# Substitutions in a minibinder against a YafQ family toxin

The surface covered by this binder lay on a YafQ family toxin from a type II toxin-antitoxin system of Verrucomicrobiota. It took in the toxin's N-terminal strand and two neighbouring helices, where exposed hydrophobic side chains were flanked by charged ones. The binder was a helical miniprotein of 81 residues.

Target sequence: MRRLVRTSQFKRDFKKRILIAADEVALADVLDRLVAGAPFEPRHRDHSVKGTRDRIRDCHVKSDLVLLYQIEGDIVILRRLGTHSDLFE

Starting binder sequence: SAAERLKLARYYERIVKEERKRMIVERDRLKREKPGSEEYKNIKLELDRMDVLMPAYDAAMKAGDARQANMIAMILWNLTP

Co-folded model of the target and the binder:
């Protein structure tokens, strides 16, 4: 099982958002899969972020809620949380 | 495994309980010093949410529902600074 670590930017992203209960549950499901090493569903559209030297991945927690994360050994680093527009524009 | 998830949930529970003590002190300070502030509003909301979620976590642990317990623990953990 991996452990989770939050970056300062992830913490700010999380505080800025008003998450409804469904969003919190959807995020927790994704995090449970990451710590367990379990596969994602096709709807998560998990993929590499192009143009970064770090191995940053993009997972769609929900259709308009994106988690940017990175795996370093037995640690999952939570980097960003927001809409695609918030994170890439 | 279920056993590994429960162990991980206990790890987050320990962090959450320790951080919650500090958050209560900070909320009480903000209530006295900055009662109209966004800081006070936010930490009060976070603690109010923890008050709802902690009994749900305890119930999941008692039931041996490892996935549910771990998921609730992660939600609680995300509410900590």
């Amino acid at each position: 099982m991996r452990r989770l670590v939050r970056t300062s930017q992830f913490k700010r992203d999380f505080k800025k958002r008003i998450l409804i209960a469904a969003d919190e549950v959807a995020l927790a499901d994704v995090l449970d899969r990451l710590v367990a090493g379990a596969p994602f569903e096709p709807r998560h559209r998990d993929h590499s972020v192009k143009g970064t030297r770090d191995r940053i991945r993009d997972c769609h927690v929900k259709s308009d809620l994106v988690l940017l994360y990175q795996i370093e050994g037995d640690i999952v680093i939570l980097r960003r949380l927001g809409t695609h527009s918030d994170l890439f524009e | 495994s279920a056993a590994e998830r429960l162990k991980l949930a206990r790890y987050y529970e320990r962090i959450v309980k320790e951080e919650r003590k500090r958050m209560i002190v900070e909320r009480d300070r903000l209530k006295r010093e900055k009662p109209g502030s966004e800081e006070y509003k936010n930490i009060k909301l976070e603690l109010d949410r923890m008050d709802v979620l902690m009994p749900a976590y305890d119930a999941a642990m008692k039931a041996g529902d490892a996935r549910q317990a771990n998921m609730i623990a992660m939600i609680l953990w995300n509410l900590t600074p």

All structures and changes in binding came from computation, not measurement. Each design carried one substitution and was compared with the baseline, the best design up to that point.

## M74H

M74H, in the binder's third helix, was predicted to weaken binding greatly. Met74 had lain against target Leu4, Leu31, Asp32 and Val35, whereas histidine reached only Leu4. Binder Tyr12 also lost its packing on Leu4. A flexible, nonpolar chain probably fitted this largely hydrophobic patch better than a rigid, polar ring.

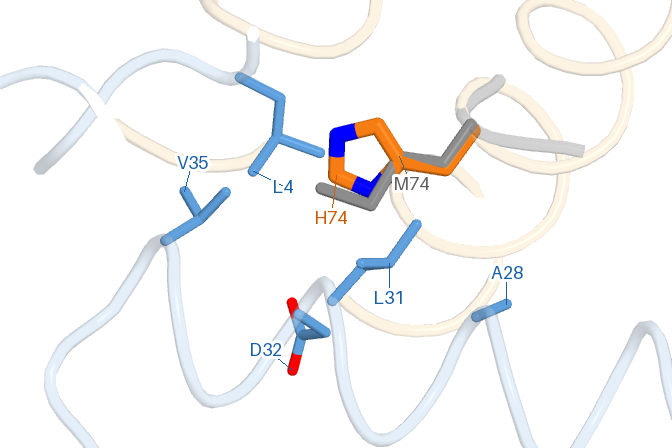
M74H with target Leu4, Leu31, Asp32 and Val35, showing the old side chain in gray, the new one in orange and target residues in blue. These views use one predicted model apiece and draw its polar contacts as dashes; the description keeps to bonds found in a majority of the models.

## R49E

With R49E, in the second helix, computed binding went down sharply. Arg49 had formed a salt bridge with target Glu24. The binder adopted a different pose, in which the glutamate only grazed target Lys15. Reversing the charge presumably turned an attraction to Glu24 into repulsion.

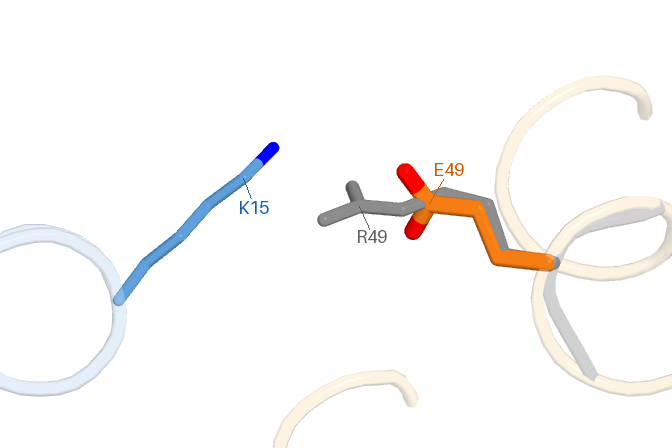
R49E with target Lys15, the old binder laid onto the new pose.

## T80E

T80E, in the C-terminal loop, was predicted to be strongly deleterious. Thr80 had hydrogen-bonded to target Arg6 through both backbone and side chain. Glutamate might seem a natural partner for arginine, but the variant could not be placed reliably on the target. The short reach of the threonine hydroxyl may have mattered more than charge.

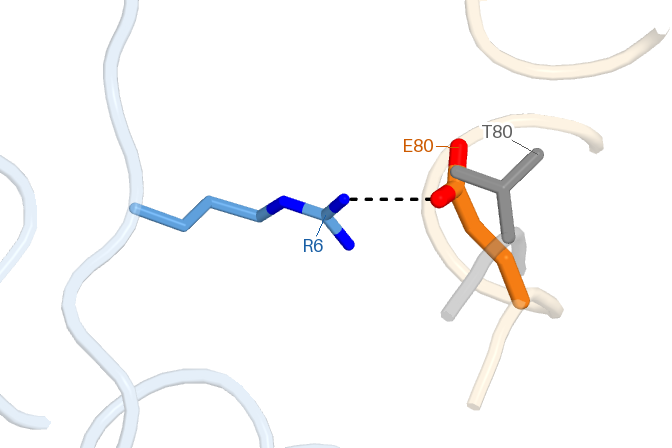
T80E with target Arg6.

## W77D

W77D, in the third helix, was far inferior by the score. Trp77 had covered target Leu4, Val5, Arg6 and Leu78 and made a backbone hydrogen bond to Arg6. No trustworthy pose emerged with aspartate, most likely because a small, charged group could not replace the indole's broad nonpolar face.

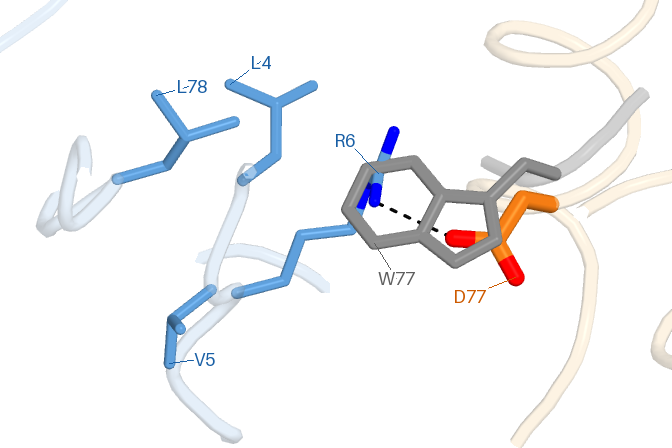
W77D with target Leu4, Val5, Arg6 and Leu78.

## R67N

Predicted binding was much reduced by R67N, also in the third helix. Arg67 had formed salt bridges with target Asp29 and Asp32, although it sat near the like charge of target Arg33. With short, neutral asparagine, the binder's placement became uncertain. Pairing with the aspartates apparently outweighed any repulsion from Arg33.

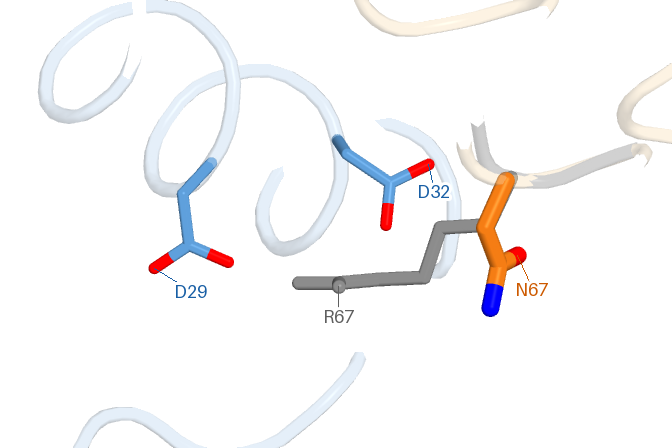
R67N with target Asp29 and Asp32, the variant laid onto the earlier pose.

## M71W

M71W, a helical turn further along, was predicted to weaken binding substantially. Met71 had rested on target Ala28 and Asp29. Tryptophan added Val25 and Asp32, but binder Arg67 lost its salt bridge to Asp32. The bulky ring seemed to gain its extra surface at the expense of a neighbouring charge pair.

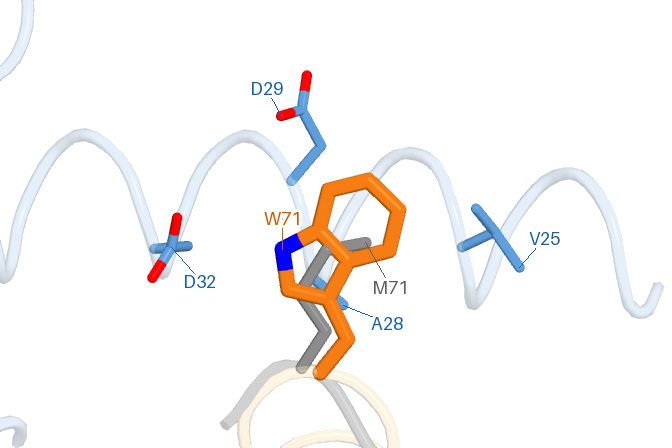
M71W with target Val25, Ala28, Asp29 and Asp32.

## Y12F

Computed binding went down with Y12F, in the first helix. Tyr12 had both packed against target Leu4 and hydrogen-bonded to its backbone. Phenylalanine kept the packing but lacked the hydroxyl for that bond, and the pose changed. The hydroxyl may therefore have helped to position the binder along the strand.

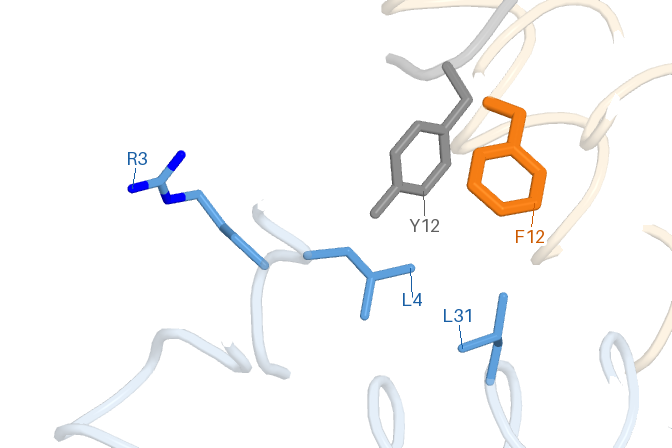
Y12F with target Arg3, Leu4 and Leu31.

## E4L

E4L, near the start of the first helix, was predicted to be highly deleterious. Leucine lay against target Met1 just as glutamate had, while binder Arg5 lost its contact with Met1. So small a change in contacts did not explain so large a drop.

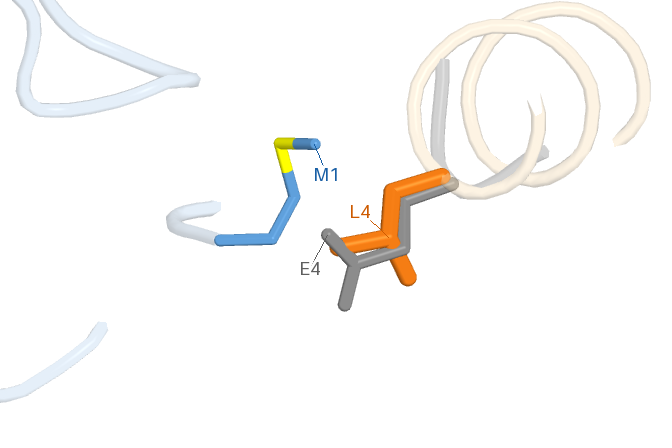
E4L with target Met1.

## T80Q

T80Q, in the terminal loop, left predicted binding greatly reduced. Glutamine can form hydrogen bonds, yet in place of the threonine that had held target Arg6 it gave no dependable pose. Since neutral glutamine fared like glutamate, length or loss of β-branching was a likelier cause than charge.

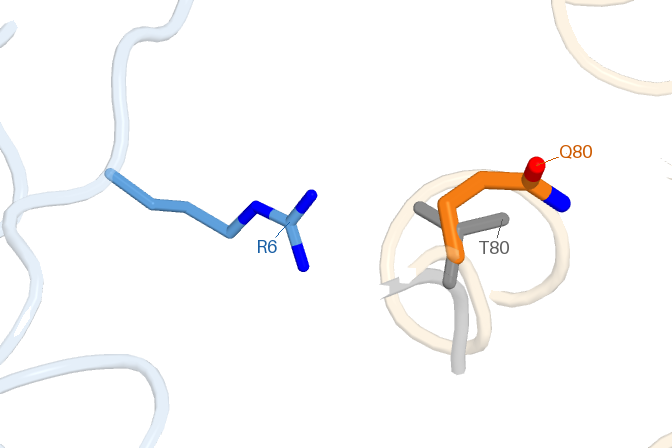
T80Q with target Arg6.

## Y12D

By the score, Y12D was markedly inferior to the baseline. Aspartate offered neither the ring that had packed on target Leu4 nor the hydroxyl that had reached its backbone, and the complex could not be modelled with confidence. Together with the milder loss from Y12F, this suggested that both parts of the tyrosine contributed.

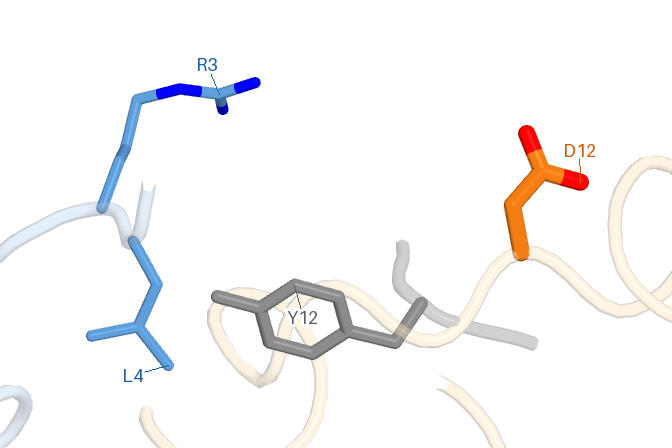
Y12D with target Arg3 and Leu4.

## N78H

N78H, near the end of the third helix, sent computed binding steeply down. Asn78 had touched target Phe14 and made a backbone hydrogen bond to Arg6. Histidine packed against target Arg6, Phe10, Phe14 and Leu31 but lost that bond. Binder Met74 also came away from target Val35, and binder Trp77 from target Val5 and Leu78. Accommodating the ring probably disturbed its neighbours.

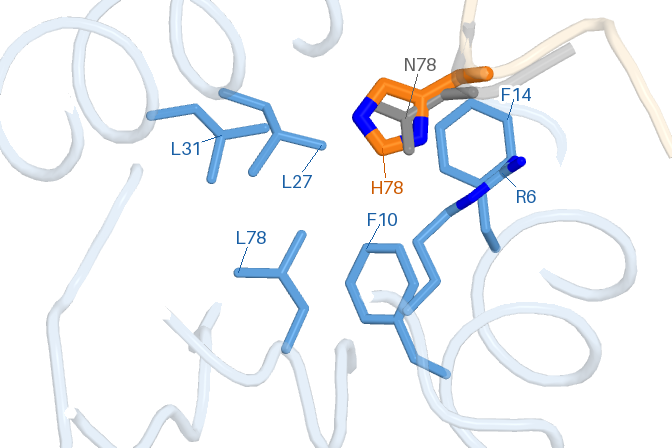
N78H with target Arg6, Phe10, Phe14 and Leu31.

## M71N

M71N was predicted to weaken binding severely. Asparagine retained methionine's contact with target Ala28 but not with Asp29, and binder Trp77 lost its packing on target Val5. With tryptophan also disfavored, this position appeared to suit a flexible, nonpolar chain of moderate size.

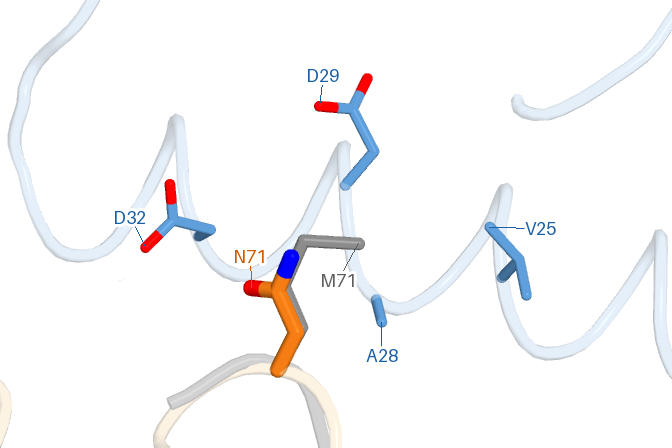
M71N with target Ala28, Asp29 and Asp32.

## L8Y

L8Y, in the first helix, was predicted to be beneficial. Leu8 had touched only target Val35. Tyrosine kept that contact, extended to Met1 and Arg2, and hydrogen-bonded to the Arg2 backbone. Elsewhere, binder Leu79 gained packing on target Phe14 and binder Pro81 a backbone hydrogen bond to target Arg6, although binder Tyr12 lost its packing on target Leu4. Longer reach toward the target's N-terminus plausibly helped, and this design became the baseline.

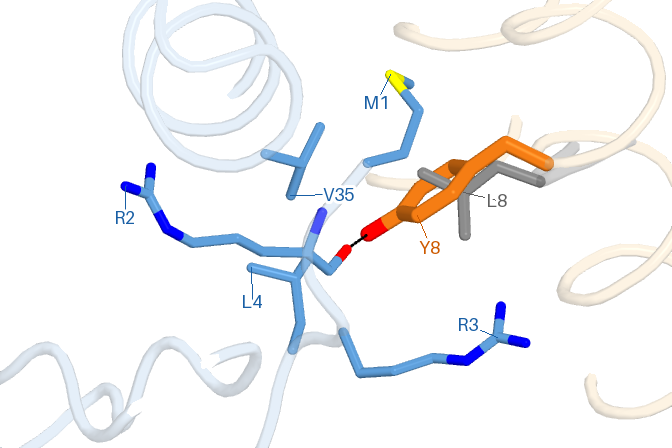
L8Y with target Met1, Arg2 and Val35.

## N70L

Adding N70L, in the third helix, improved predicted binding. Asn70 had hydrogen-bonded to target Asp32, whereas leucine merely brushed Met1 and Asp32. Binder Tyr12 regained its packing on target Leu4, while binder Tyr8 lost its contacts with target Arg2 and Val35. These exchanges did not readily account for the gain, though leucine's greater helix propensity may have contributed. The baseline now carried L8Y and N70L.

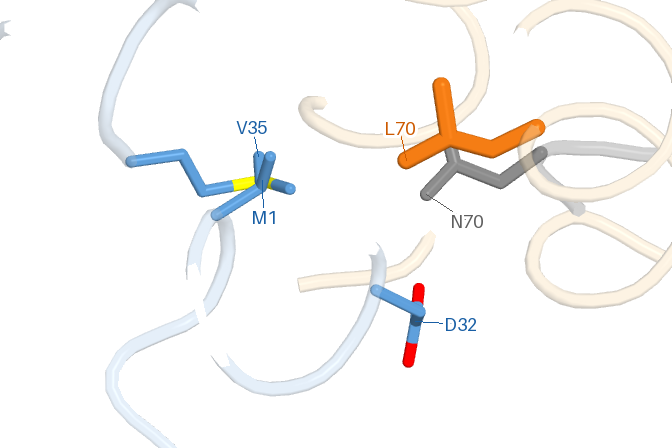
N70L with target Met1, Asp32 and Val35.

## N78F

On that baseline, N78F was far inferior by the score. Phenylalanine preserved the backbone hydrogen bond to target Arg6 and spread beyond Phe14 to target Arg6, Phe10, Leu27, Leu31 and Leu78. However, binder Tyr11 lost its contact with target Arg3, and binder Tyr12 lost both its packing and its hydrogen bond to target Leu4. As with histidine, a ring here seemed to loosen other parts of the interface.

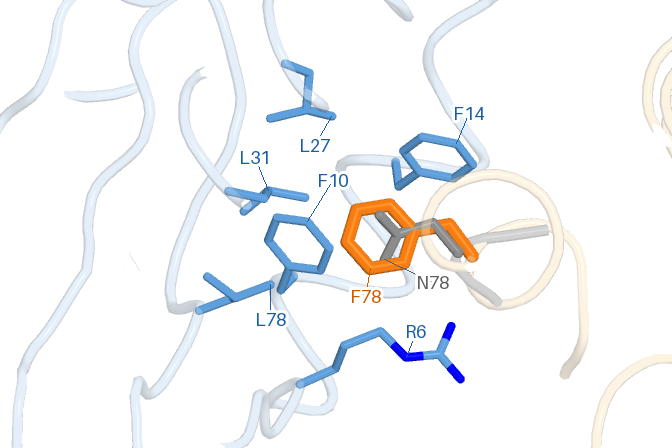
N78F with target Arg6, Phe10, Phe14, Leu27, Leu31 and Leu78.

## L79I

L79I, at the end of the third helix, caused a large fall in computed binding. Leu79 had been in marginal contact with target Phe14, and isoleucine was similarly peripheral, near Arg6 and Lys11. The pose shifted, costing binder Arg5 and Tyr11 their contacts with target Met1 and Arg3, and binder Tyr12 its hydrogen bond to target Leu4. Local contacts explained little, but β-branching may have distorted the helix end.

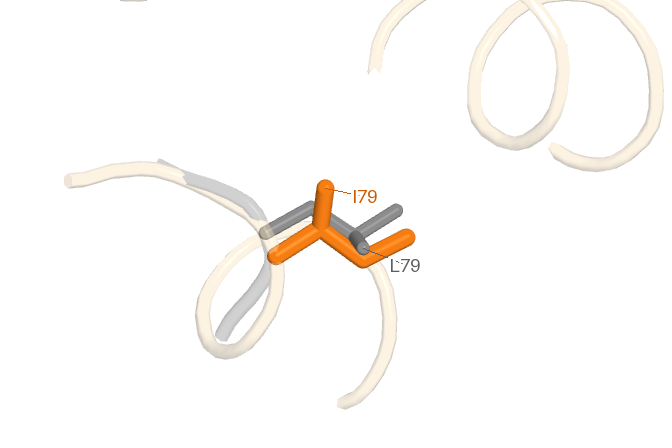
L79I, with the old binder laid onto the new pose.

## Y8M

Y8M was predicted to be roughly neutral. In the baseline, Tyr8 packed on target Met1 and hydrogen-bonded to its backbone. Methionine kept only the packing, which suggested that in this setting reaching Met1 mattered more than the hydrogen bond. The baseline retained tyrosine.

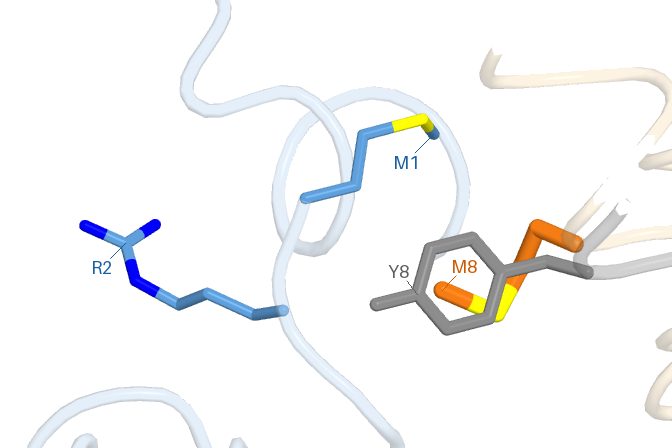
Y8M with target Met1 and Arg2.

## N78L

N78L was predicted to strengthen binding and was carried forward. Leucine kept asparagine's backbone hydrogen bond to target Arg6 and its contact with Phe14, and added target Phe10 and Leu27. Being nonpolar but close to asparagine in size, it probably filled this hydrophobic pocket without the disruption seen with histidine or phenylalanine.

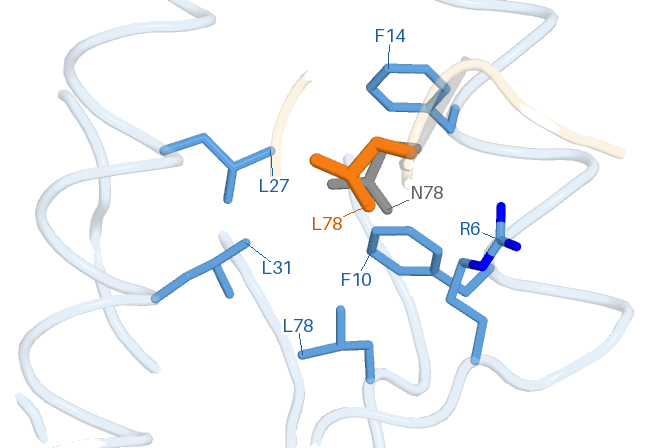
N78L with target Arg6, Phe10, Phe14 and Leu27.

## The resulting design

The best design combined L8Y, N70L and N78L. Its predicted binding was far better than that of the starting binder, and its interface was modelled with confidence.

Final binder sequence: SAAERLKYARYYERIVKEERKRMIVERDRLKREKPGSEEYKNIKLELDRMDVLMPAYDAAMKAGDARQALMIAMILWLLTP

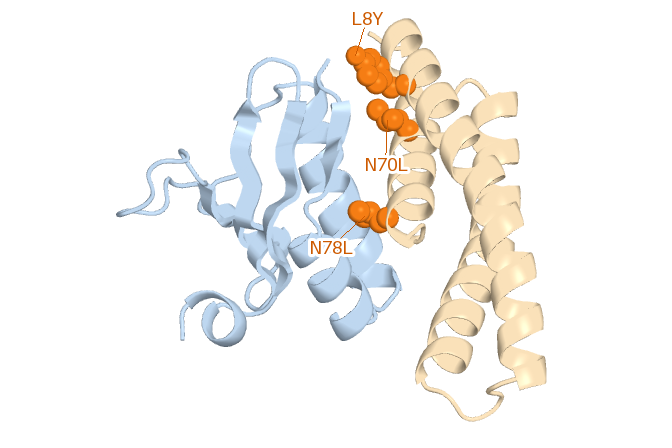
The final complex, with the target in pale blue, the binder in pale orange and side chains that differ from the start as orange spheres.

## What this target wanted from a binder

The predictions favored a third helix with well-fitted nonpolar side chains: Met71 over target Ala28, Met74 against target Leu4 and Leu31, Trp77 along the strand, and leucine at binder position 78 against target Phe10, Phe14 and Leu27. Leucine was also preferred to asparagine at position 70 and to isoleucine at 79.

Around this core, they favored binder Arg49 opposite target Glu24, binder Arg67 opposite target Asp29 and Asp32, and compact Thr80 hydrogen-bonded to target Arg6. In the first helix, position 12 did best with both ring and hydroxyl of tyrosine, position 8 accepted tyrosine or methionine reaching target Met1, and Glu4 was better left alone.

The changes to avoid, on these predictions, were polar replacements at binder positions 71, 74 and 77, removal of either arginine's positive charge, longer side chains at 80, and rings at 71 or 78. Those rings touched more of the target themselves, but contacts elsewhere were lost and computed binding fell.